# Minibinder design against a Thiomargarita phage-associated protein

The binder covers a mostly helical surface on a phage-associated protein from Candidatus Thiomargarita nelsonii, possibly one domain of it. Hydrophobic side chains fill the middle, with charged residues on the flanks and the C-terminal tail along one edge.

Target sequence: MLNCYDVAKYFIAQIDEDAGDLVSNLKLQKLVYYAQGINLALSDQPLFPEALEAWIHGPVVPVLFHTYKRAGAIPPPGDMDFSIYCVQTREVLDEVYTVFGQFSAWKLYQMTHEEPPWKNTPVGHEISFEAMRDYFKTQVVT

Starting binder, 89 residues: HLSPEEKENIHRAKRILLILALLINILLAGGLTNEEKAKIVKQLKKFANDKDPEVKRLTRKLIAITEAGADPEALKGLRKEVEDYAGQL

Co-folded model of the target and the binder:
Amino acid sequence: MLNCYDVAKYFIAQIDEDAGDLVSNLKLQKLVYYAQGINLALSDQPLFPEALEAWIHGPVVPVLFHTYKRAGAIPPPGDMDFSIYCVQTREVLDEVYTVFGQFSAWKLYQMTHEEPPWKNTPVGHEISFEAMRDYFKTQVVT
Amino acid sequence: HLSPEEKENIHRAKRILLILALLINILLAGGLTNEEKAKIVKQLKKFANDKDPEVKRLTRKLIAITEAGADPEALKGLRKEVEDYAGQL
């Protein structure tokens, strides 16, 4: 099982500054959130064990946020071991980055605030894996 | 009893259908520029040749609806088709 830093580093490694890609700390949290939600819907297993919480700015992995809170631009991850990411995981992460990484942090903020996992969780409280799994599953099986 | 290949094909199809549903939700929420819609179309083209004929058809339909101005009633109809196919898998 990956940890939340493994997932975040995968996204950070895809940032193409020459192409104008911008990924803030809060945008990174939303990409990590979508990756977890999609993985839970598809496999009934979390991609990483660390909890997401409902913050005013949207869903956040607190330990991950604090790791990057002082970076204006998130620095490249340094040495990466891509062998820890199986094919199925790479497919999910690549699609999340490609699809959701195209939206601004503001658009992702609006999207997550309209979705039940964040919306139905009191601010400062954990967004359960069940809430994420149930929401994302119902997008294709209701 | 499904082969490993059939299980992988179903898993891939469900993943793509989930992505389509989430993109339809974003389009229905409105407020996207023509540039943002064009980026969505560019992303969808990677699924437009999927080996699952229904994934291919639904993806191409979403591309066409989005290029025609993302009409909400057309999007709602397509959302239903995506849900129906996903429920069959």

All structures and binding effects described here come from computation rather than measurement.

Initially, binder helix 1 lays L18, I19, L22, L23 and I26 across a patch that includes target I38, V99, F100, F103 and M111. Binder R15 forms salt bridges with target E91 and E95, and helices 2 and 4 add contacts. Every substitution is made in the binder, and each design is compared with the incumbent, the best so far.

## Around target Q139 and K107

N25L, in helix 1, is predicted to bind far worse. The asparagine hydrogen-bonds to target Q139, which a leucine side chain cannot do. Losing that polar partner may be the cause, but the design has no reliable pose to inspect.

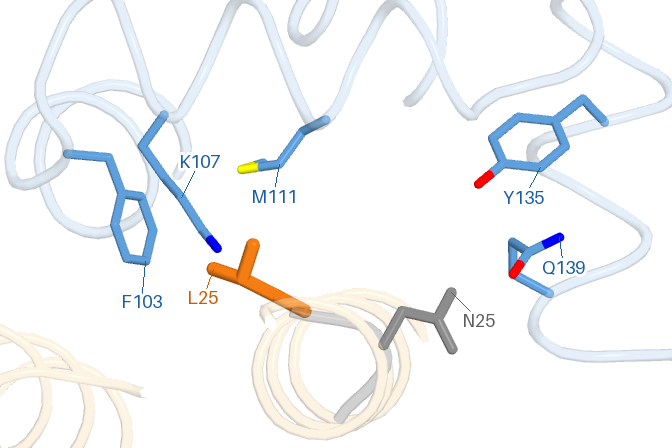
N25L laid onto the earlier pose near target F103, K107, M111, Y135 and Q139, with the old side chain gray, the new one orange and target residues blue. Only one of the repeated predictions is pictured each time, with dashes for its possible hydrogen bonds; some don't hold up in repeat predictions, and the text doesn't count them.

R79K, in helix 4, leaves predicted binding about the same. Arginine packs against target Q139 and hydrogen-bonds to its side chain and backbone, while lysine only grazes it. Those bonds appear dispensable.

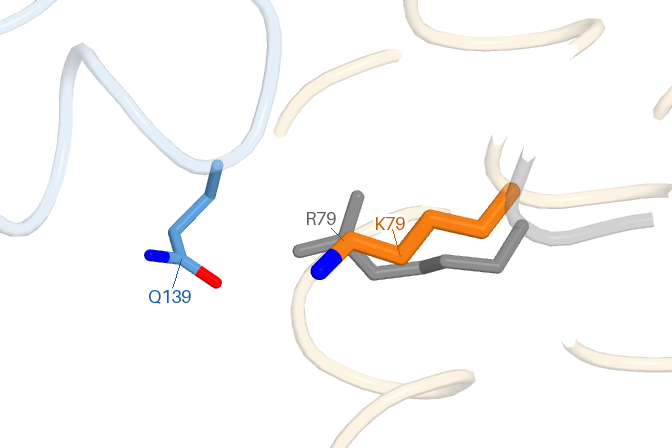
R79K beside target Q139.

With G30S, in the loop after helix 1, the modelled interaction is essentially unchanged. Serine gives up glycine's backbone hydrogen bond to target K107 and makes only marginal contact, at no evident cost.

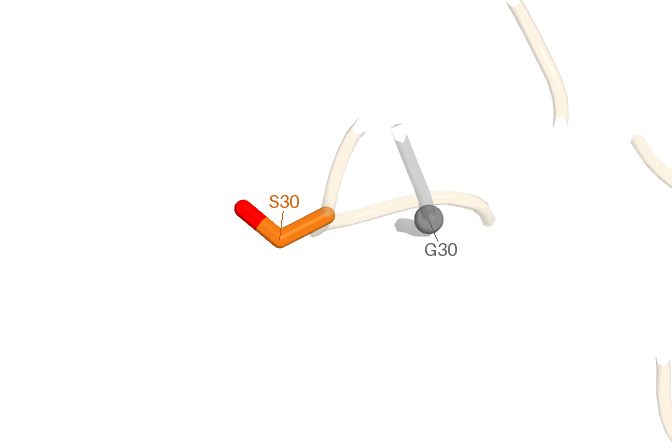
G30S, with no target residue close enough to draw.

For A21F, in helix 1, the predicted effect is negative. Both side chains pack against target Q139, but with the ring present, binder R79 loses its contacts there. Since R79K sheds similar contacts harmlessly, crowding of the target's tail is the likelier explanation.

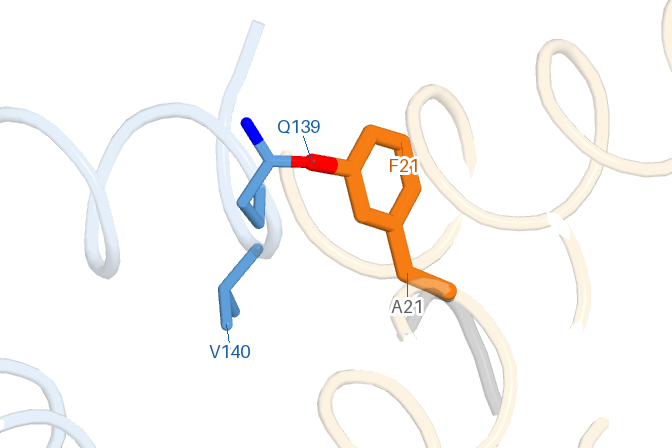
A21F beside target Q139 and V140.

## The acidic flank and the hydrophobic middle

R15K/I26H, both in helix 1, is predicted to diminish binding. Lysine keeps the salt bridges to target E91 and E95. Histidine retains target M111 and gains a hydrogen bond to target E115, but loses isoleucine's packing on target F100 and F103. That hydrophobic loss is a plausible cause, although neither substitution is tested alone.

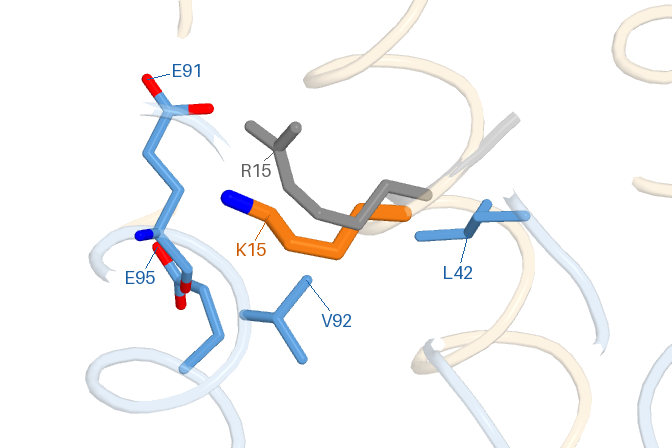
R15K among target L42, E91, V92 and E95.

K46Y, in helix 2, scores about level with the incumbent. Lysine only brushes target T98, and tyrosine finds no lasting partner, so the position seems peripheral.

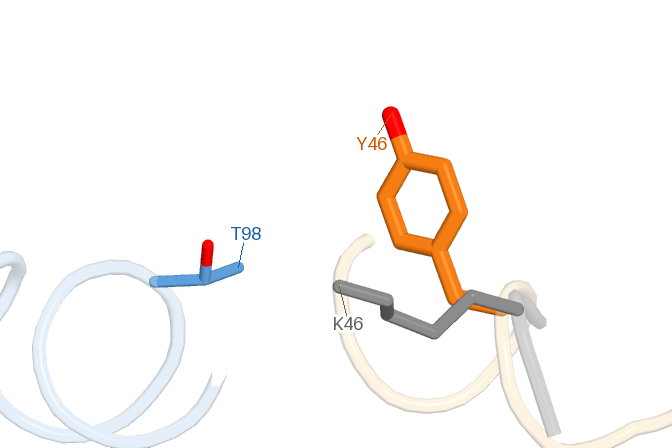
K46Y near target T98.

With L32F, in the loop before helix 2, the modelled interaction gets much stronger. Leucine packs only on target K107, whereas phenylalanine also reaches target F103. Binder I40 gains a backbone hydrogen bond with target Q102, and binder F47 packs on target V99. The broad ring probably suits a site formed by another aromatic and a lysine's aliphatic stem. This design becomes the incumbent.

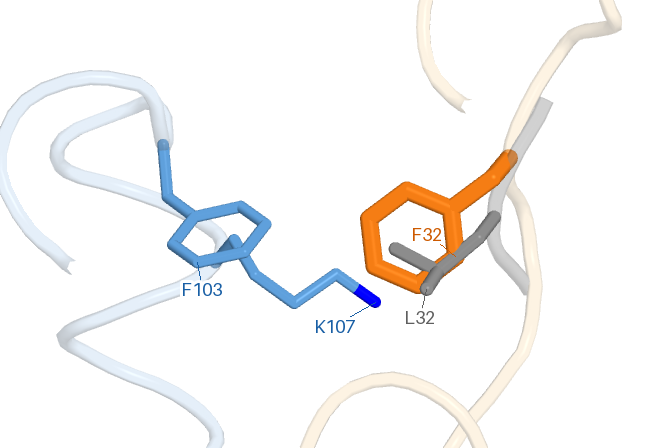
L32F beside target F103 and K107.

K14E/L18F, both in helix 1, is predicted to bind much worse. Position 14 loses its slight contact with target L42. At 18, phenylalanine keeps target I38 and V140 and adds F136, but loses L42 and Q139. The ring may fit poorly, or the new negative charge may be unwelcome near the target's acidic flank. The pair does not separate these possibilities.

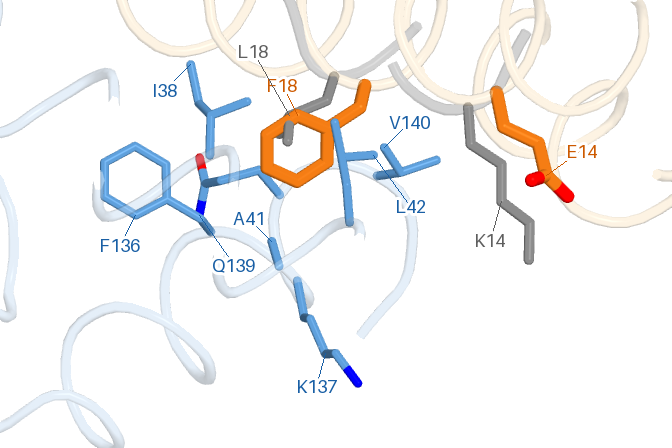
K14E/L18F with target I38, A41, L42, F136, K137, Q139 and V140.

L2P, at the binder's N terminus, has a neutral predicted effect. Neither residue makes sustained contact with the target, and the substitution is not kept.

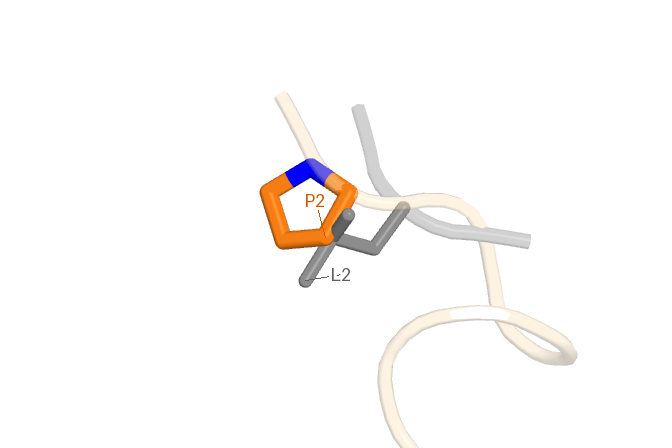
L2P, with no target residue near enough to show.

L23M/K39R, in helices 1 and 2, is predicted to boost binding. Methionine keeps leucine's contact with target V99 but loses F103, and arginine touches target Q102 less than lysine does. The pose shifts: binder H11 leaves target L42 to hydrogen-bond with target E91, and binder A21 meets target V141. The benefit may come from this reseating, since the local contacts do not explain it. Both substitutions enter the incumbent, alongside L32F.

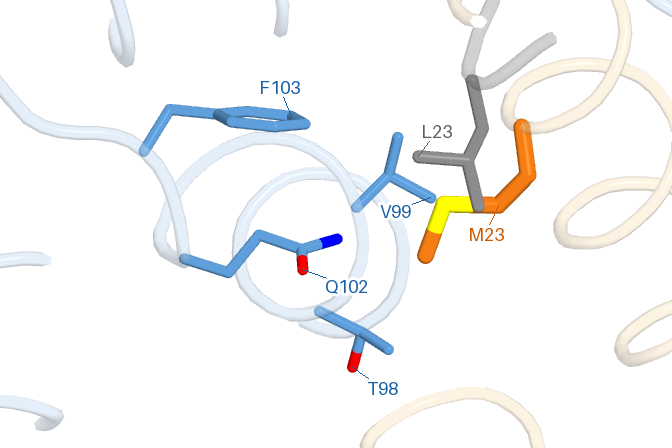
L23M among target T98, V99, Q102 and F103.

## The target's tail and charged edges

E83F, in helix 4, is far inferior by the score. Glutamate packs on target V141. Phenylalanine touches both target V140 and V141, while binder A21 loses its V141 contact. The ring may compete with helix 1 for the tail, though these contacts hardly account for so large an effect.

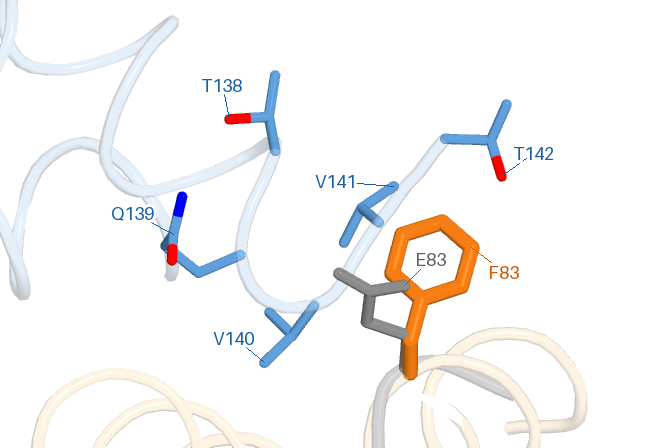
E83F with target T138, Q139, V140, V141 and T142, the old binder laid onto the new pose.

For H11Y/R15Y, both in helix 1, the predicted effect is strongly negative. In the incumbent, histidine hydrogen-bonds to target E91 and arginine forms a salt bridge with target E95. The tyrosine design has no dependable pose. Two bulky, neutral rings probably match this acidic patch poorly, but their separate effects are unknown.

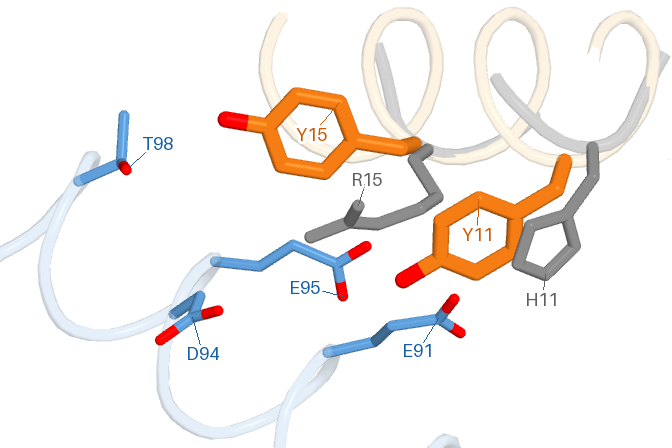
H11Y/R15Y laid onto the earlier pose near target E91, D94, E95 and T98.

R39E, in helix 2, makes little difference to predicted binding. Either side chain only skims target Q102. Tolerating a charge reversal suggests that arginine contributes little here, and the incumbent stays.

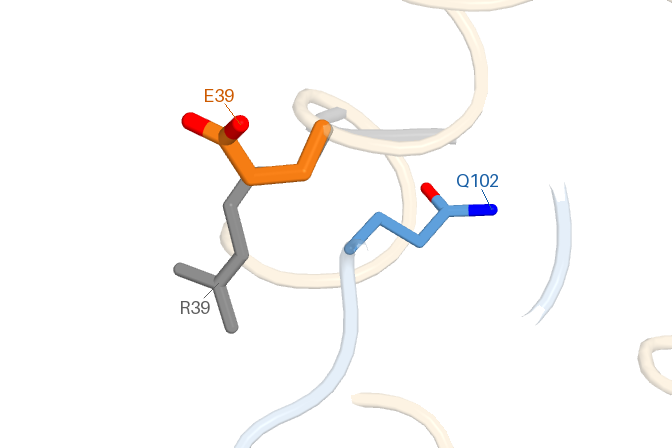
R39E near target Q102.

F32D, in the loop before helix 2, is predicted to diminish binding sharply. Aspartate forms a salt bridge with target K107 but abandons the packing on target F103. The pose shifts, and binder H11 loses target E91. Together with L32F, this suggests that hydrophobic coverage is worth more at position 32 than charge pairing.

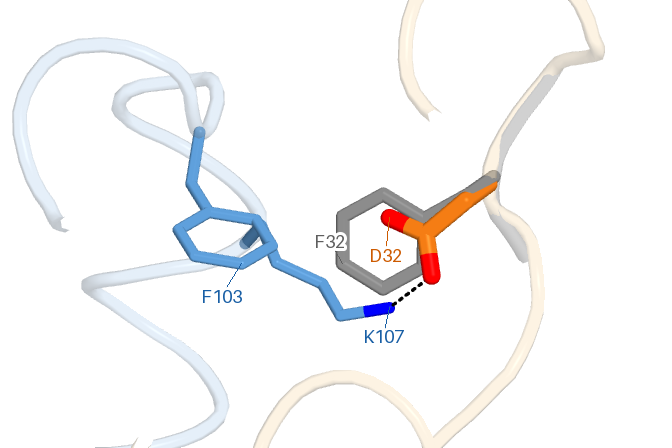
F32D beside target F103 and K107, the old binder laid onto the new pose.

## Along binder helix 1

With L18I, the modelled interaction gets much weaker. Isoleucine keeps leucine's contact with target V140 and adds target L42, but the binder moves, losing the contacts of its H11 with target E91 and its A21 with target V141. Branching next to the backbone may hinder how the helix seats, even though the two residues are equally large.

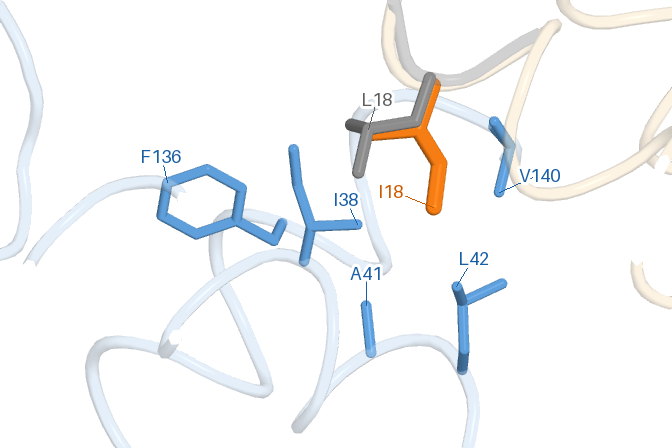
L18I with target I38, A41, L42, F136 and V140, the old binder laid onto the new pose.

A29K, at the end of helix 1, is predicted to bind better. Alanine has no stable contact. Lysine packs on target M111 and E115, forms a salt bridge with E115 and hydrogen-bonds to target Y135. Its long stem and charged tip seem well matched to this border between nonpolar and acidic surface. Binder N25 loses a hydrogen bond to target Q139, though it still bonds to that residue's backbone. A29K joins the incumbent.

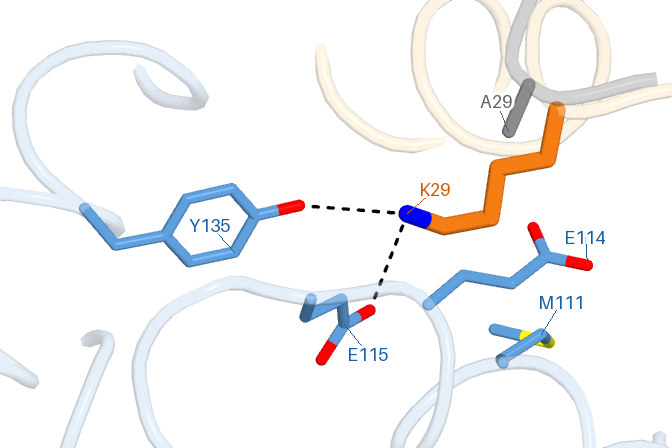
A29K with target M111, E114, E115 and Y135.

L18F, this time alone, is about equal by the score. Phenylalanine extends leucine's contact with target V140 to I38, L42 and E95 without a predicted gain, so leucine stays. The ring is tolerated here, which casts suspicion on K14E in the earlier pair, but the incumbent and its pose have also changed since then.

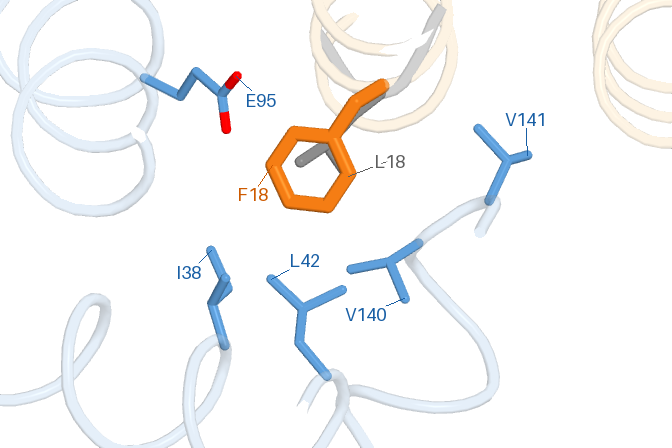
L18F among target I38, L42, E95, V140 and V141.

## The whole interface

The best design overall carries L23M/A29K/L32F/K39R. It is predicted to bind far better than the starting binder, with a confidently modelled interface.

Final sequence: HLSPEEKENIHRAKRILLILALMINILLKGGFTNEEKARIVKQLKKFANDKDPEVKRLTRKLIAITEAGADPEALKGLRKEVEDYAGQL

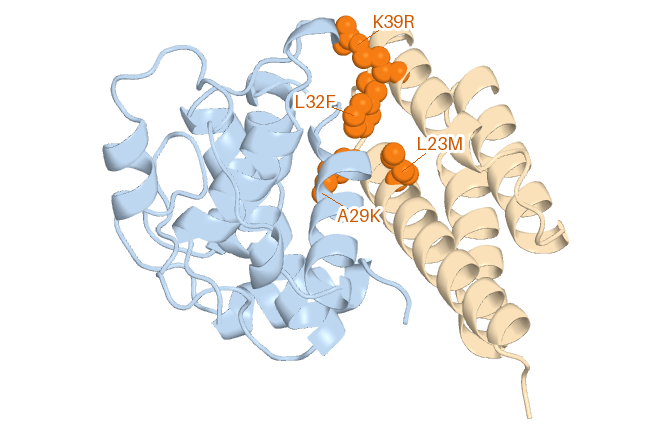
The final complex, with the target pale blue, the binder pale orange and the side chains that differ from the start as orange spheres.

The predictions favor hydrophobic coverage of target V99, F100, F103 and M111, supplied by binder I19, L22, M23 and I26. They especially favor phenylalanine at binder 32, against target F103 and K107. At binder 18, leucine or phenylalanine suits the surface by target V140.

On the flanks, they favor lysine at binder 29 for target E115 and Y135, and retaining binder H11 and R15 opposite target E91 and E95. Along the target's tail, the preference is for a small residue at binder 21 and asparagine at 25, facing target Q139. Binder positions 2, 30, 39, 46 and 79 tolerate the substitutions tried.

The models argue against phenylalanine at binder 21 or 83, leucine at 25, isoleucine at 18 and aspartate at 32. They also disfavor R15K/I26H, K14E/L18F and H11Y/R15Y, though only as pairs. Extra contacts alone are a poor guide on this target, since several side chains that touch more of it are predicted to bind no better, or much worse.